# Mutating a minibinder against Shewanella DsbD

The target was the thiol:disulfide interchange protein DsbD N-terminal domain-containing protein from Shewanella.

Target sequence: MRLLFIISCLMVSVFAQAQTQKEFLSVQQAFPYSQSVAGNELIISFDTAPGYYLYQKRLTFKSASPELTLGEPIFSVTAQQKQDPYFGQVGVFRKPLTVRVPFEGTGKAKVRFQGCADDGLCYMPQTKSVALQTL

Starting binder: WIWFILFFFFFFFQIQRRRRRIEELLRQSKRLMRELERLEREEETEETPPKIKQLEQRMSQIQEELLKEQRKLRKAVKIFFFFFFFFFFWIW

Backbone model:
């Protein structure tokens, strides 16, 4: 009787914990990244998972080569406003996002982004390199 | 008999330890994120790239460890319930 009661209590406790357990996605699963080049535009896509968001101000595009010039990025969606515990009132992208970045010249571009889960886990900033060549 | 009970208790303790570890890693992540925000607010007049890079490396380490602990916790929970079905079947 006592052993069955103890085992039952342990099972109920683990079962209740499993019902409330939140698992965080890897950065690759939370913010699927893809890049392509069409003409003189660098096209960056983020298929952000539900319950995750990207910071608008943390999404940057820089040239790593003196011969490469990047233009102003064009976003497919408007950032939503969020009260963030770390940065205050900031713009975030919660939906799939496509960014087009015009470029001229030849060299490497660096794409940097950072995002968080709604549950408070913030992922490390990611930096991706892409080689660009003007036609 | 007693081995089954020790095994249930062992895995229950491992599950609780993994959960506490995950909670600590989340707290560490929050502290690092607050520190990163503070450094970025301290102005561009002071180039602090080494401190920012160091924080990013620590955030990466914490994220990787948290994902590892989640996998370990998931495995421990699966083993715990698998052993329960074995024990329950053995009683029947």
């Amino acid at each position: 009787m006592r052993l069955l009661f103890i085992i039952s209590c342990l099972m109920v406790s683990v079962f209740a914990q499993a019902q409330t357990q939140k698992e965080f996605l890897s950065v690759q699963q939370a913010f699927p990244y893809s890049q392509s080049v069409a003409g003189n535009e660098l096209i960056i896509s983020f298929d952000t998972a539900p319950g995750y968001y990207l910071y608008q101000k943390r999404l940057t595009f820089k040239s790593a080569s003196p011969e490469l010039t990047l233009g102003e990025p064009i976003f497919s969606v408007t950032a939503q406003q969020k009260q963030d515990p770390y940065f205050g009132q900031v713009g975030v992208f919660r939906k799939p996002l496509t960014v087009r970045v015009p470029f001229e010249g030849t060299g490497k571009a660096k794409v940097r982004f950072q995002g968080c889960a709604d549950d408070g886990l913030c992922y490390m900033p990611q930096t991706k390199s892409v080689a660009l060549q003007t036609l | 008999w007693i081995w089954f009970i020790l095994f249930f208790f062992f895995f229950f303790f491992q599950i609780q330890r993994r959960r506490r570890r995950i909670e600590e890693l989340l707290r560490q992540s929050k502290r690092l994120m607050r520190e990163l925000e503070r450094l970025e607010r301290e102005e561009e007049t002071e180039e602090t790239p080494p401190k920012i890079k160091q924080l990013e490396q620590r955030m990466s380490q914490i994220q990787e460890e948290l994902l590892k602990e989640q996998r370990k916790l998931r495995k421990a929970v699966k083993i715990f319930f698998f052993f329960f079905f074995f024990f329950f079947f053995w009683i029947w």

All structures and outcomes here are computed predictions, and none has been checked by experiment.

## p.Arg34Lys + p.Arg74Met + p.Phe80Pro

Predicted binding was weaker than for the starting design, which remained the incumbent. In that design, Arg34 had rested on target Tyr86, Arg74 had formed a salt bridge with target Glu23, and Phe80 had covered target Leu10, Met11 and Val14. The variant could not be placed reliably on the target. Proline disrupts helices, making it a plausible but unisolated cause.

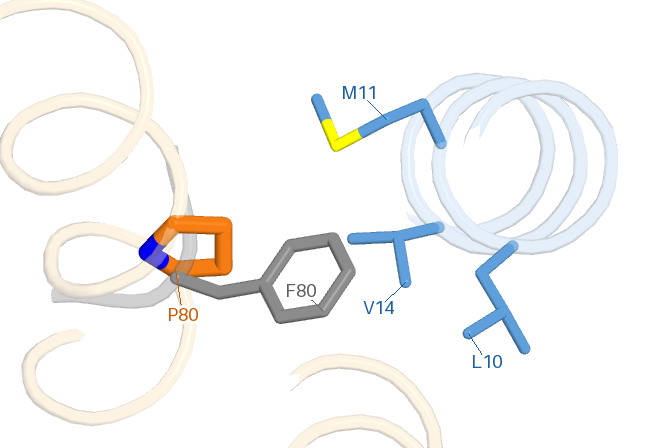
p.Phe80Pro near target Leu10, Met11 and Val14, overlaid on the earlier pose, with the old side chain gray, the new one orange and target residues blue. Here and below, any dashes link polar atoms that lie close in one sampled model; the text counts only contacts that most of the models share.

## p.Arg34Glu + p.Gln63Glu + p.Val77Arg

Computed binding went up, and this variant became the incumbent. Binder position 34 stayed against target Tyr86 despite the charge reversal. Glu63 still touched target Tyr123, but its hydrogen bond moved from the backbone of target Met124 to that of Val27, where a carboxylate could accept an amide hydrogen. Val77 had grazed target Val14, whereas Arg77 brushed the mostly polar stretch around target Gln21. Elsewhere, binder Ser29 gained a hydrogen bond to the target Cys122 backbone. No single mutation could be credited.

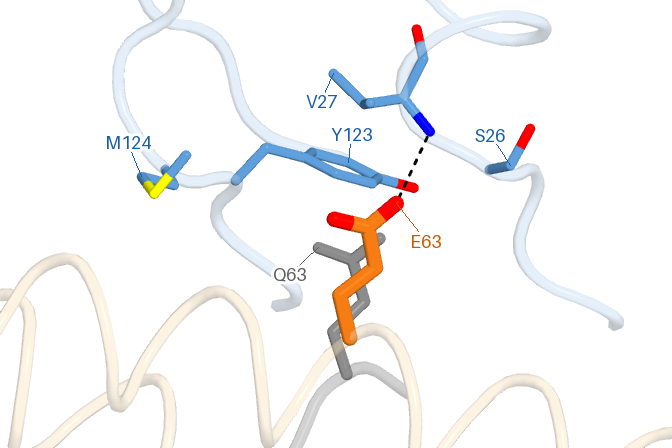
p.Gln63Glu with target Ser26, Val27, Tyr123 and Met124.

## p.Ser29Asn

This mutation was predicted to be helpful and was carried forward. Like serine, the binder's new asparagine touched target Leu121 and hydrogen-bonded to the Cys122 backbone, but it also packed against Cys122. The larger amide probably filled the site better while remaining polar. The gain came even though binder Glu63 lost its bond to target Val27.

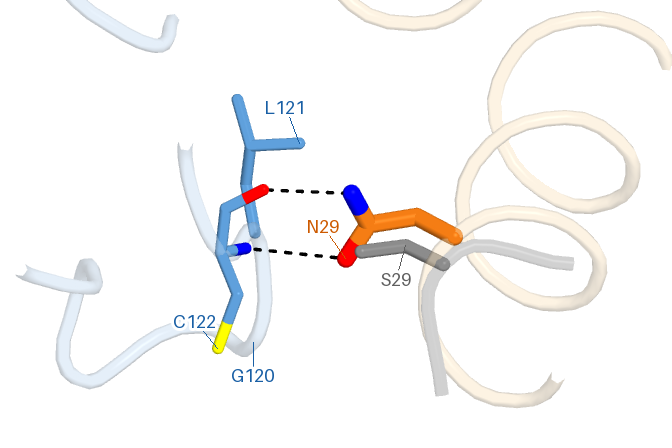
p.Ser29Asn beside target Gly120, Leu121 and Cys122.

## p.Lys30Arg + p.Leu73Val + p.Phe85Asn

Predicted affinity was essentially unchanged, so the incumbent stayed. Binder positions 30 and 73 kept their contacts with target Tyr86 and Gln21, respectively, as suited fairly conservative swaps. Asn85 only skimmed target Phe15, against which Phe85 had packed, suggesting that this aromatic pairing mattered little.

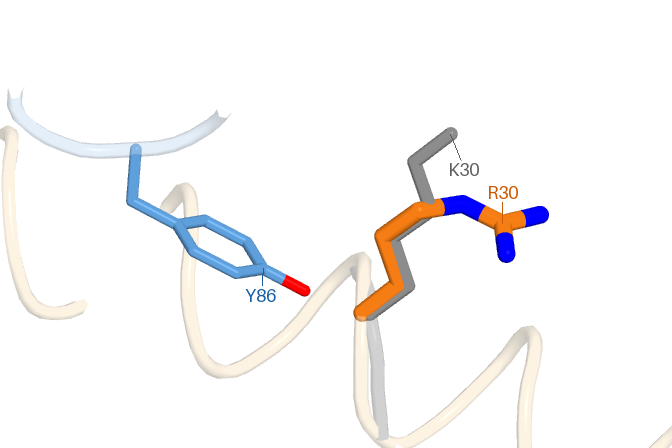
p.Lys30Arg beside target Tyr86.

## p.Phe88Met

This exchange was predicted to be harmless, but it offered no gain and was dropped. Neither hydrophobic side chain made lasting contact with the target.

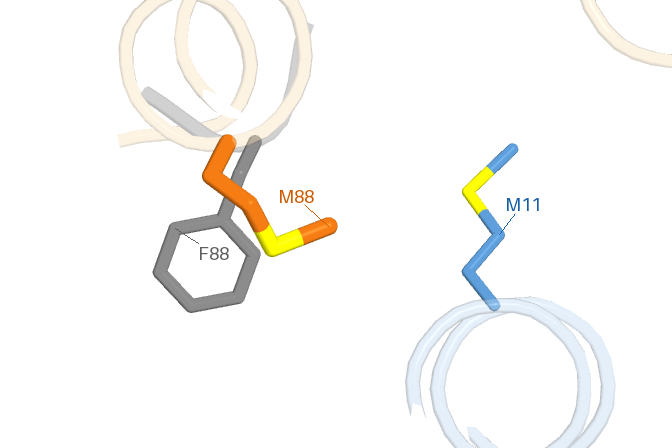
p.Phe88Met with target Met11.

## p.Gln63His + p.Gln70Glu + p.Phe81Val

In full, this variant of the incumbent replaced Glu63 with histidine, Gln70 with glutamate and Phe81 with valine, and its computed binding fell sharply. His63 still touched target Tyr123, while Val81 kept target Phe15 but lost Gln19. Glu70 retained the hydrogen bond to the target Phe24 backbone yet stopped packing against that residue. It also put a negative charge beside target Glu23, so repulsion may have contributed. The variant was discarded.

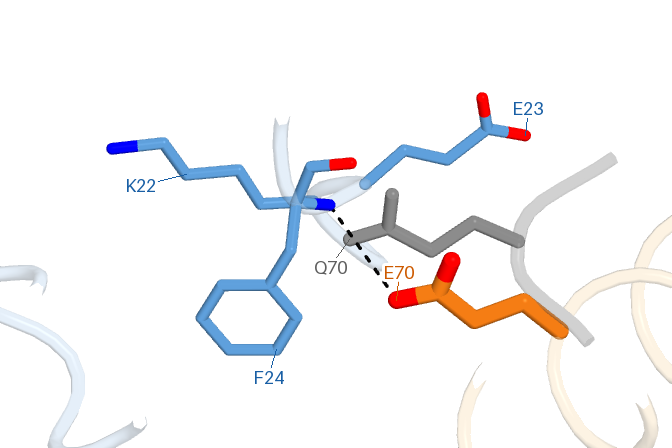
p.Gln70Glu with target Lys22, Glu23 and Phe24.

## p.Leu26Phe + p.Asn29Asp + p.Met33Leu

Predicted binding was much weaker, and the incumbent stood. The variant had no dependable bound structure. In the incumbent, Leu26 lay against target Phe24 and Leu121, Asn29 bonded to the target Cys122 backbone, and Met33 reached among target Tyr55, Tyr86, Phe87, Gln114 and Cys122. Added bulk, a new charge or branching could each have spoiled this close fit.

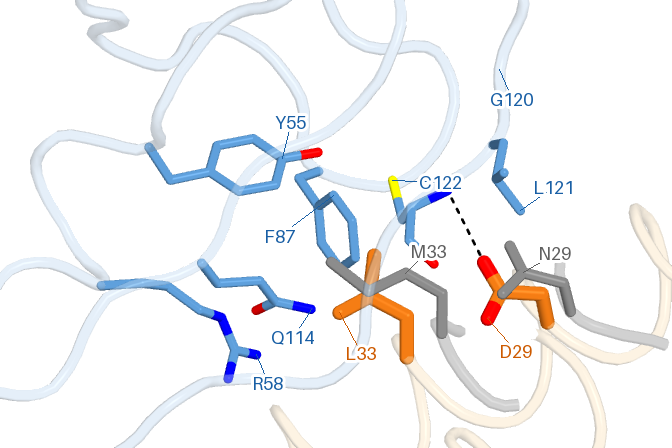
p.Met33Leu and p.Asn29Asp near target Tyr55, Phe87, Gln114, Leu121 and Cys122.

## p.Glu40Trp + p.Gln70Phe + p.Arg74Ala

The combination was predicted to be very harmful and was rejected. Glu40 and Arg74 had formed salt bridges with target Arg58 and Glu23, respectively, and Gln70 had bonded to the target Phe24 backbone. None of the replacement side chains could do those jobs, but without a trustworthy model of the complex, the decisive loss was unclear.

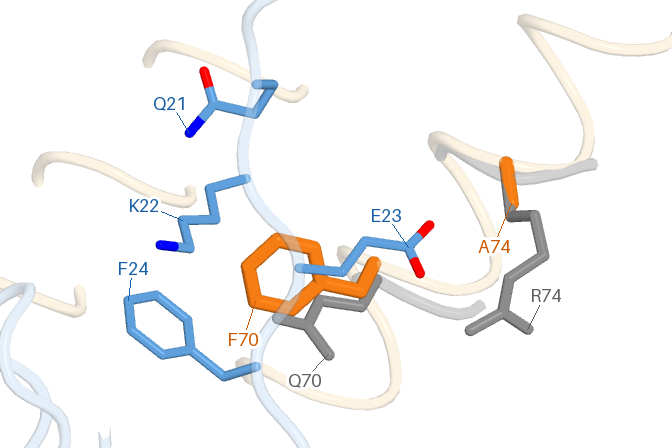
p.Gln70Phe and p.Arg74Ala near target Gln21, Lys22, Glu23 and Phe24.

## p.Phe12His

Computed binding held steady, and the incumbent kept its phenylalanine. Histidine preserved the contact with target Val14 but lost that with Gln17. A smaller, more polar ring apparently sufficed.

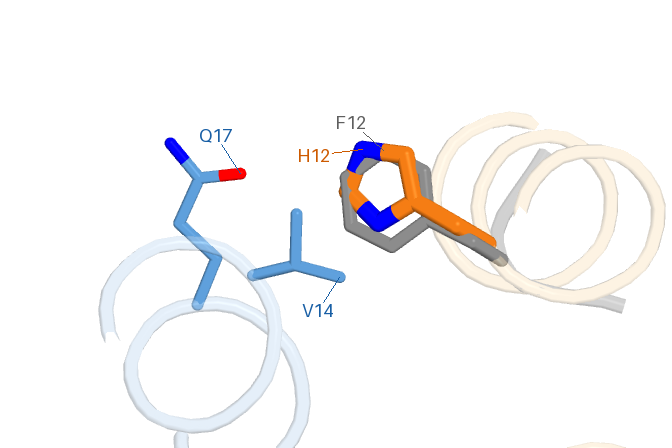
p.Phe12His with target Val14 and Gln17.

## p.Glu37Val + p.Phe81Asn + p.Ile91Leu

Predicted affinity was higher, making this variant the incumbent. Val37 packed against target Phe87 as glutamate had, now offering the ring a nonpolar partner. Asn81 stayed on target Phe15 and turned a packing contact with Gln19 into a hydrogen bond, a natural pairing of amides. Leu91 just grazed target Ser8, where isoleucine had made no stable contact. Binder Glu63 also regained its bond to target Val27. The individual contributions could not be separated.

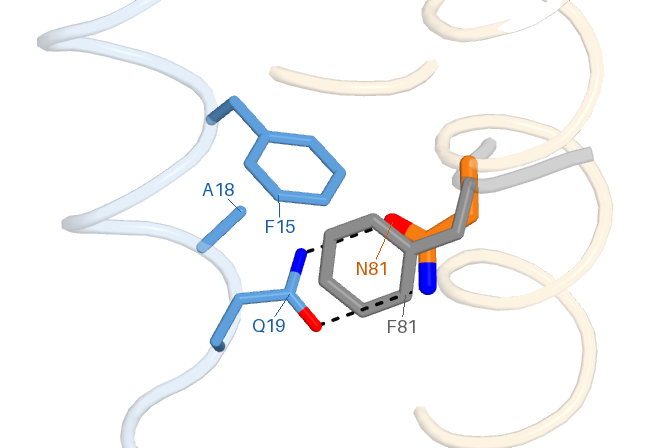
p.Phe81Asn with target Phe15, Ala18 and Gln19.

## p.Ile5Leu + p.Gln16Met + p.Glu56Met

Predicted binding was about as strong as before, so these mutations were not kept. Leu5 picked up target Met11, while binder position 16 remained only loosely in touch with target Gln17. Met56 gave up glutamate's salt bridge to target Arg112 but still packed on Met124 and Pro125. Either the bridge mattered little or the other mutations offset its loss.

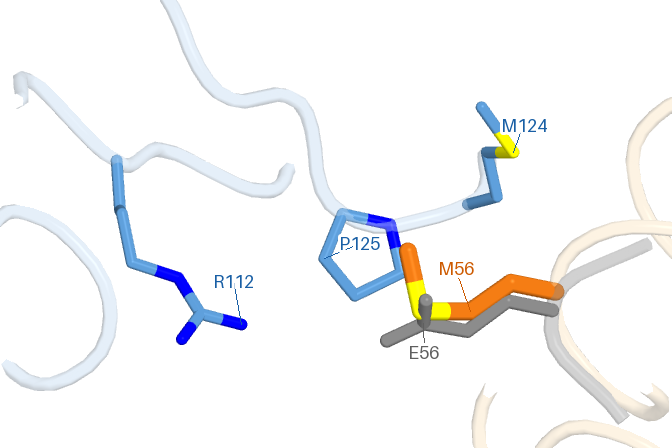
p.Glu56Met with target Arg112, Met124 and Pro125.

## p.Arg19Lys + p.Asn29Leu + p.Arg41Ile

Computed binding went down steeply, leaving the incumbent in place. Lys19 kept arginine's hydrogen bonds to target Gln17 and Thr20 but lost the one to the Ala18 backbone. Leu29, with no polar side-chain atoms, lost both the bond to target Cys122 and the packing there. Ile41 gave up a marginal contact with target Tyr86. The lost backbone bonds were plausible causes.

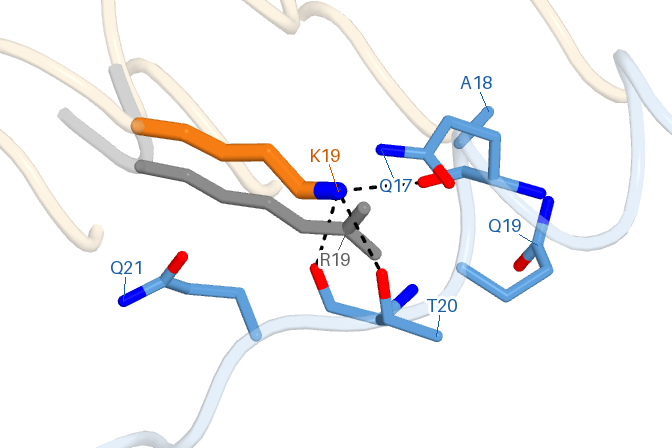
p.Arg19Lys along target Gln17, Ala18, Gln19, Thr20 and Gln21.

## p.Met33Lys + p.Phe84Leu + p.Phe85Tyr

Predicted affinity was far lower, and the variant was set aside. Lys33 hydrogen-bonded to target Tyr55 and still touched Cys122, but lost methionine's contacts with Tyr86, Phe87 and Gln114. Placing a charge in this aromatic site may have been costly. Leu84 kept target Phe15 while trading Val12 for Met11, and Tyr85 lost its hold on Phe15.

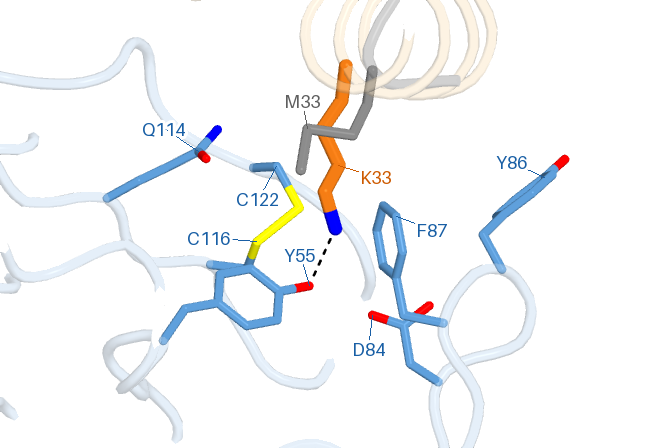
p.Met33Lys among target Tyr55, Tyr86, Phe87, Gln114 and Cys122.

## p.Asn29Glu + p.Glu34Met + p.Glu40Asp

Together these mutations were predicted to be harmful, and none was retained. Met34 still rested on target Tyr86, and Asp40 preserved the salt bridge to target Arg58. Glu29 packed on target Leu121 and Cys122 but lost the backbone hydrogen bond. Every replacement of binder Asn29 had now accompanied weaker predicted binding, although always alongside other mutations.

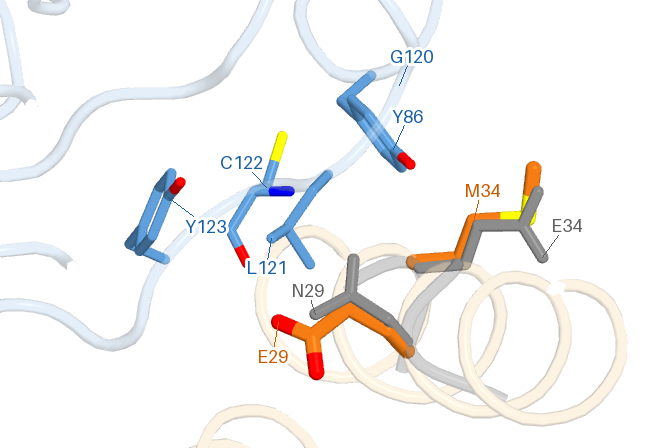
p.Asn29Glu and p.Glu34Met near target Tyr86, Leu121 and Cys122.

## p.Phe12Trp + p.Gln70Lys + p.Asn81Gln

Predicted binding was far weaker than the incumbent's, which ruled the variant out. Trp12 kept target Val14 and exchanged Ala18 for Gln17, while Gln81 reproduced asparagine's contacts. Like glutamate earlier, Lys70 retained the backbone bond to target Phe24 but lost the packing, and binder Leu66 lost Phe24 too. Since variants with either charge at position 70 fared poorly, fit against Phe24 seemed a better explanation than repulsion alone.

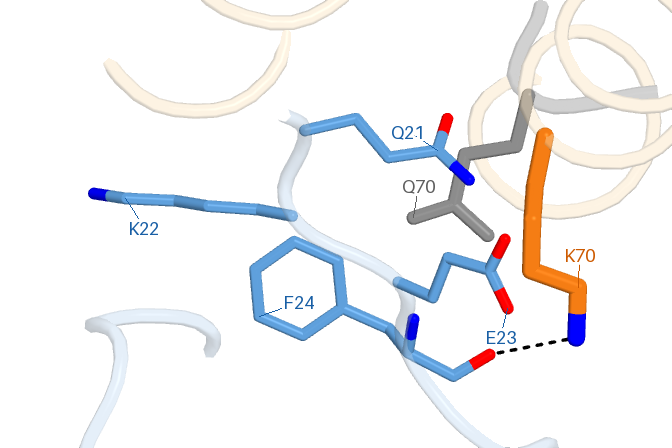
p.Gln70Lys with target Gln21, Lys22, Glu23 and Phe24.

## p.Pro49Glu

This mutation was predicted to be neutral and was not adopted. It lay in a binder loop where neither residue engaged the target.

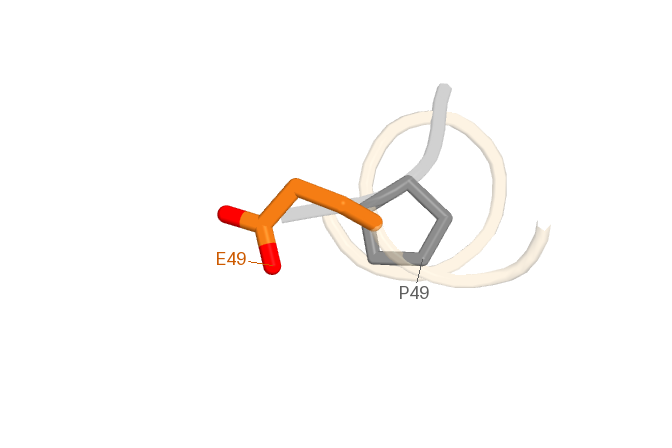
p.Pro49Glu, with no target residue close enough to be drawn.

## p.Glu56Met

Computed binding hardly moved, and the incumbent was retained. Methionine again lost the salt bridge to target Arg112 while keeping Met124 and Pro125. Made alone, the mutation suggested that the bridge was dispensable when packing remained.

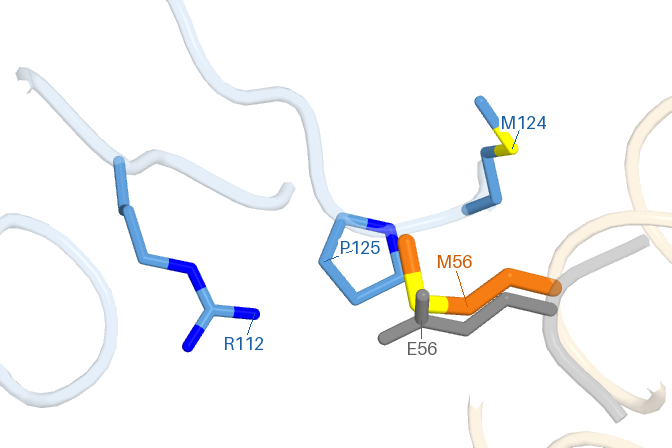
p.Glu56Met beside target Arg112, Met124 and Pro125.

## p.Lys30Glu + p.Arg41Glu + p.Arg74Ala

Predicted affinity stayed about level, so the incumbent was unchanged. Glu30 lay on target Tyr86 as lysine had, Glu41 lost a faint contact with that ring, and Ala74 gave up the salt bridge to target Glu23. Losing this bridge was therefore unlikely, by itself, to explain the earlier declines involving binder position 74.

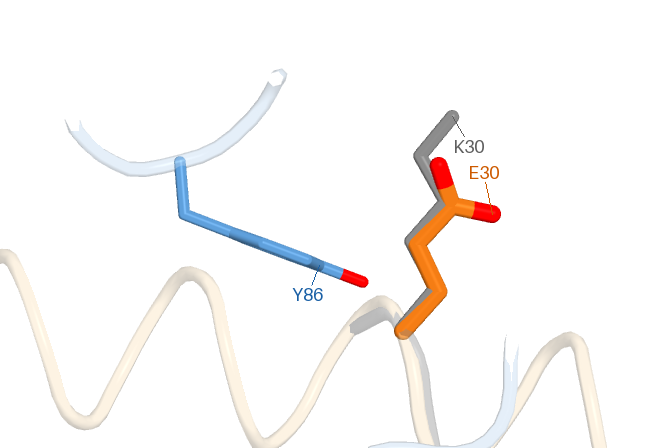
p.Lys30Glu beside target Tyr86.

## The resulting design

The best design carried p.Ser29Asn + p.Arg34Glu + p.Glu37Val + p.Gln63Glu + p.Val77Arg + p.Phe81Asn + p.Ile91Leu. Its predicted binding was much stronger than the starting design's, and its interface was modelled with confidence.

Final binder: WIWFILFFFFFFFQIQRRRRRIEELLRQNKRLMEELVRLEREEETEETPPKIKQLEQRMSQIEEELLKEQRKLRKARKIFNFFFFFFFFWLW

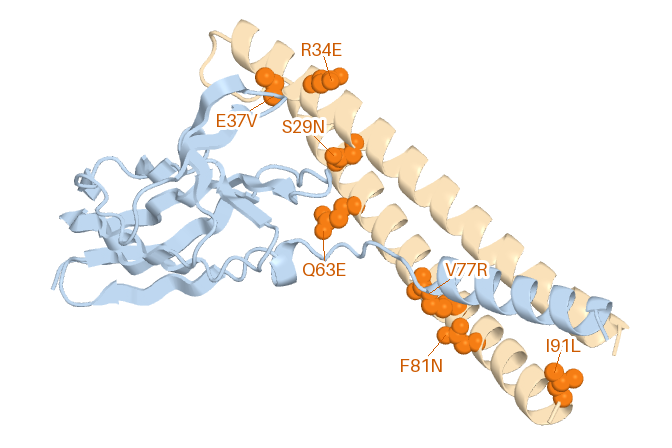
The final complex, with the target pale blue, the binder pale orange and side chains that differ from the start as orange spheres.

## What the target wanted from a binder

The predictions favored small neutral amides beside exposed target backbone: binder Asn29 at target Cys122 and binder Gln70 at target Phe24. Nonpolar packing surrounded these, with binder Leu26 and Leu66 on target Phe24 and Leu121, and binder Met33 and Val37 at target Phe87. Polar binder residues Arg19, Arg77 and Asn81 met the target stretch from Gln17 to Gln21, binder Glu63 met the target Val27 backbone, and binder phenylalanines covered the target helix around Val14 and Phe15. Among the gains, only that of Asn29 was isolated.

The predictions tolerated either charge at binder position 30 and loss of the salt bridges at 56 and 74. They disfavored variants with charges at 29, 33 or 70, leucine at 29 or 33, aromatic bulk at 26, 40 or 70, or proline at 80, though each warning rested on mutations made in combination.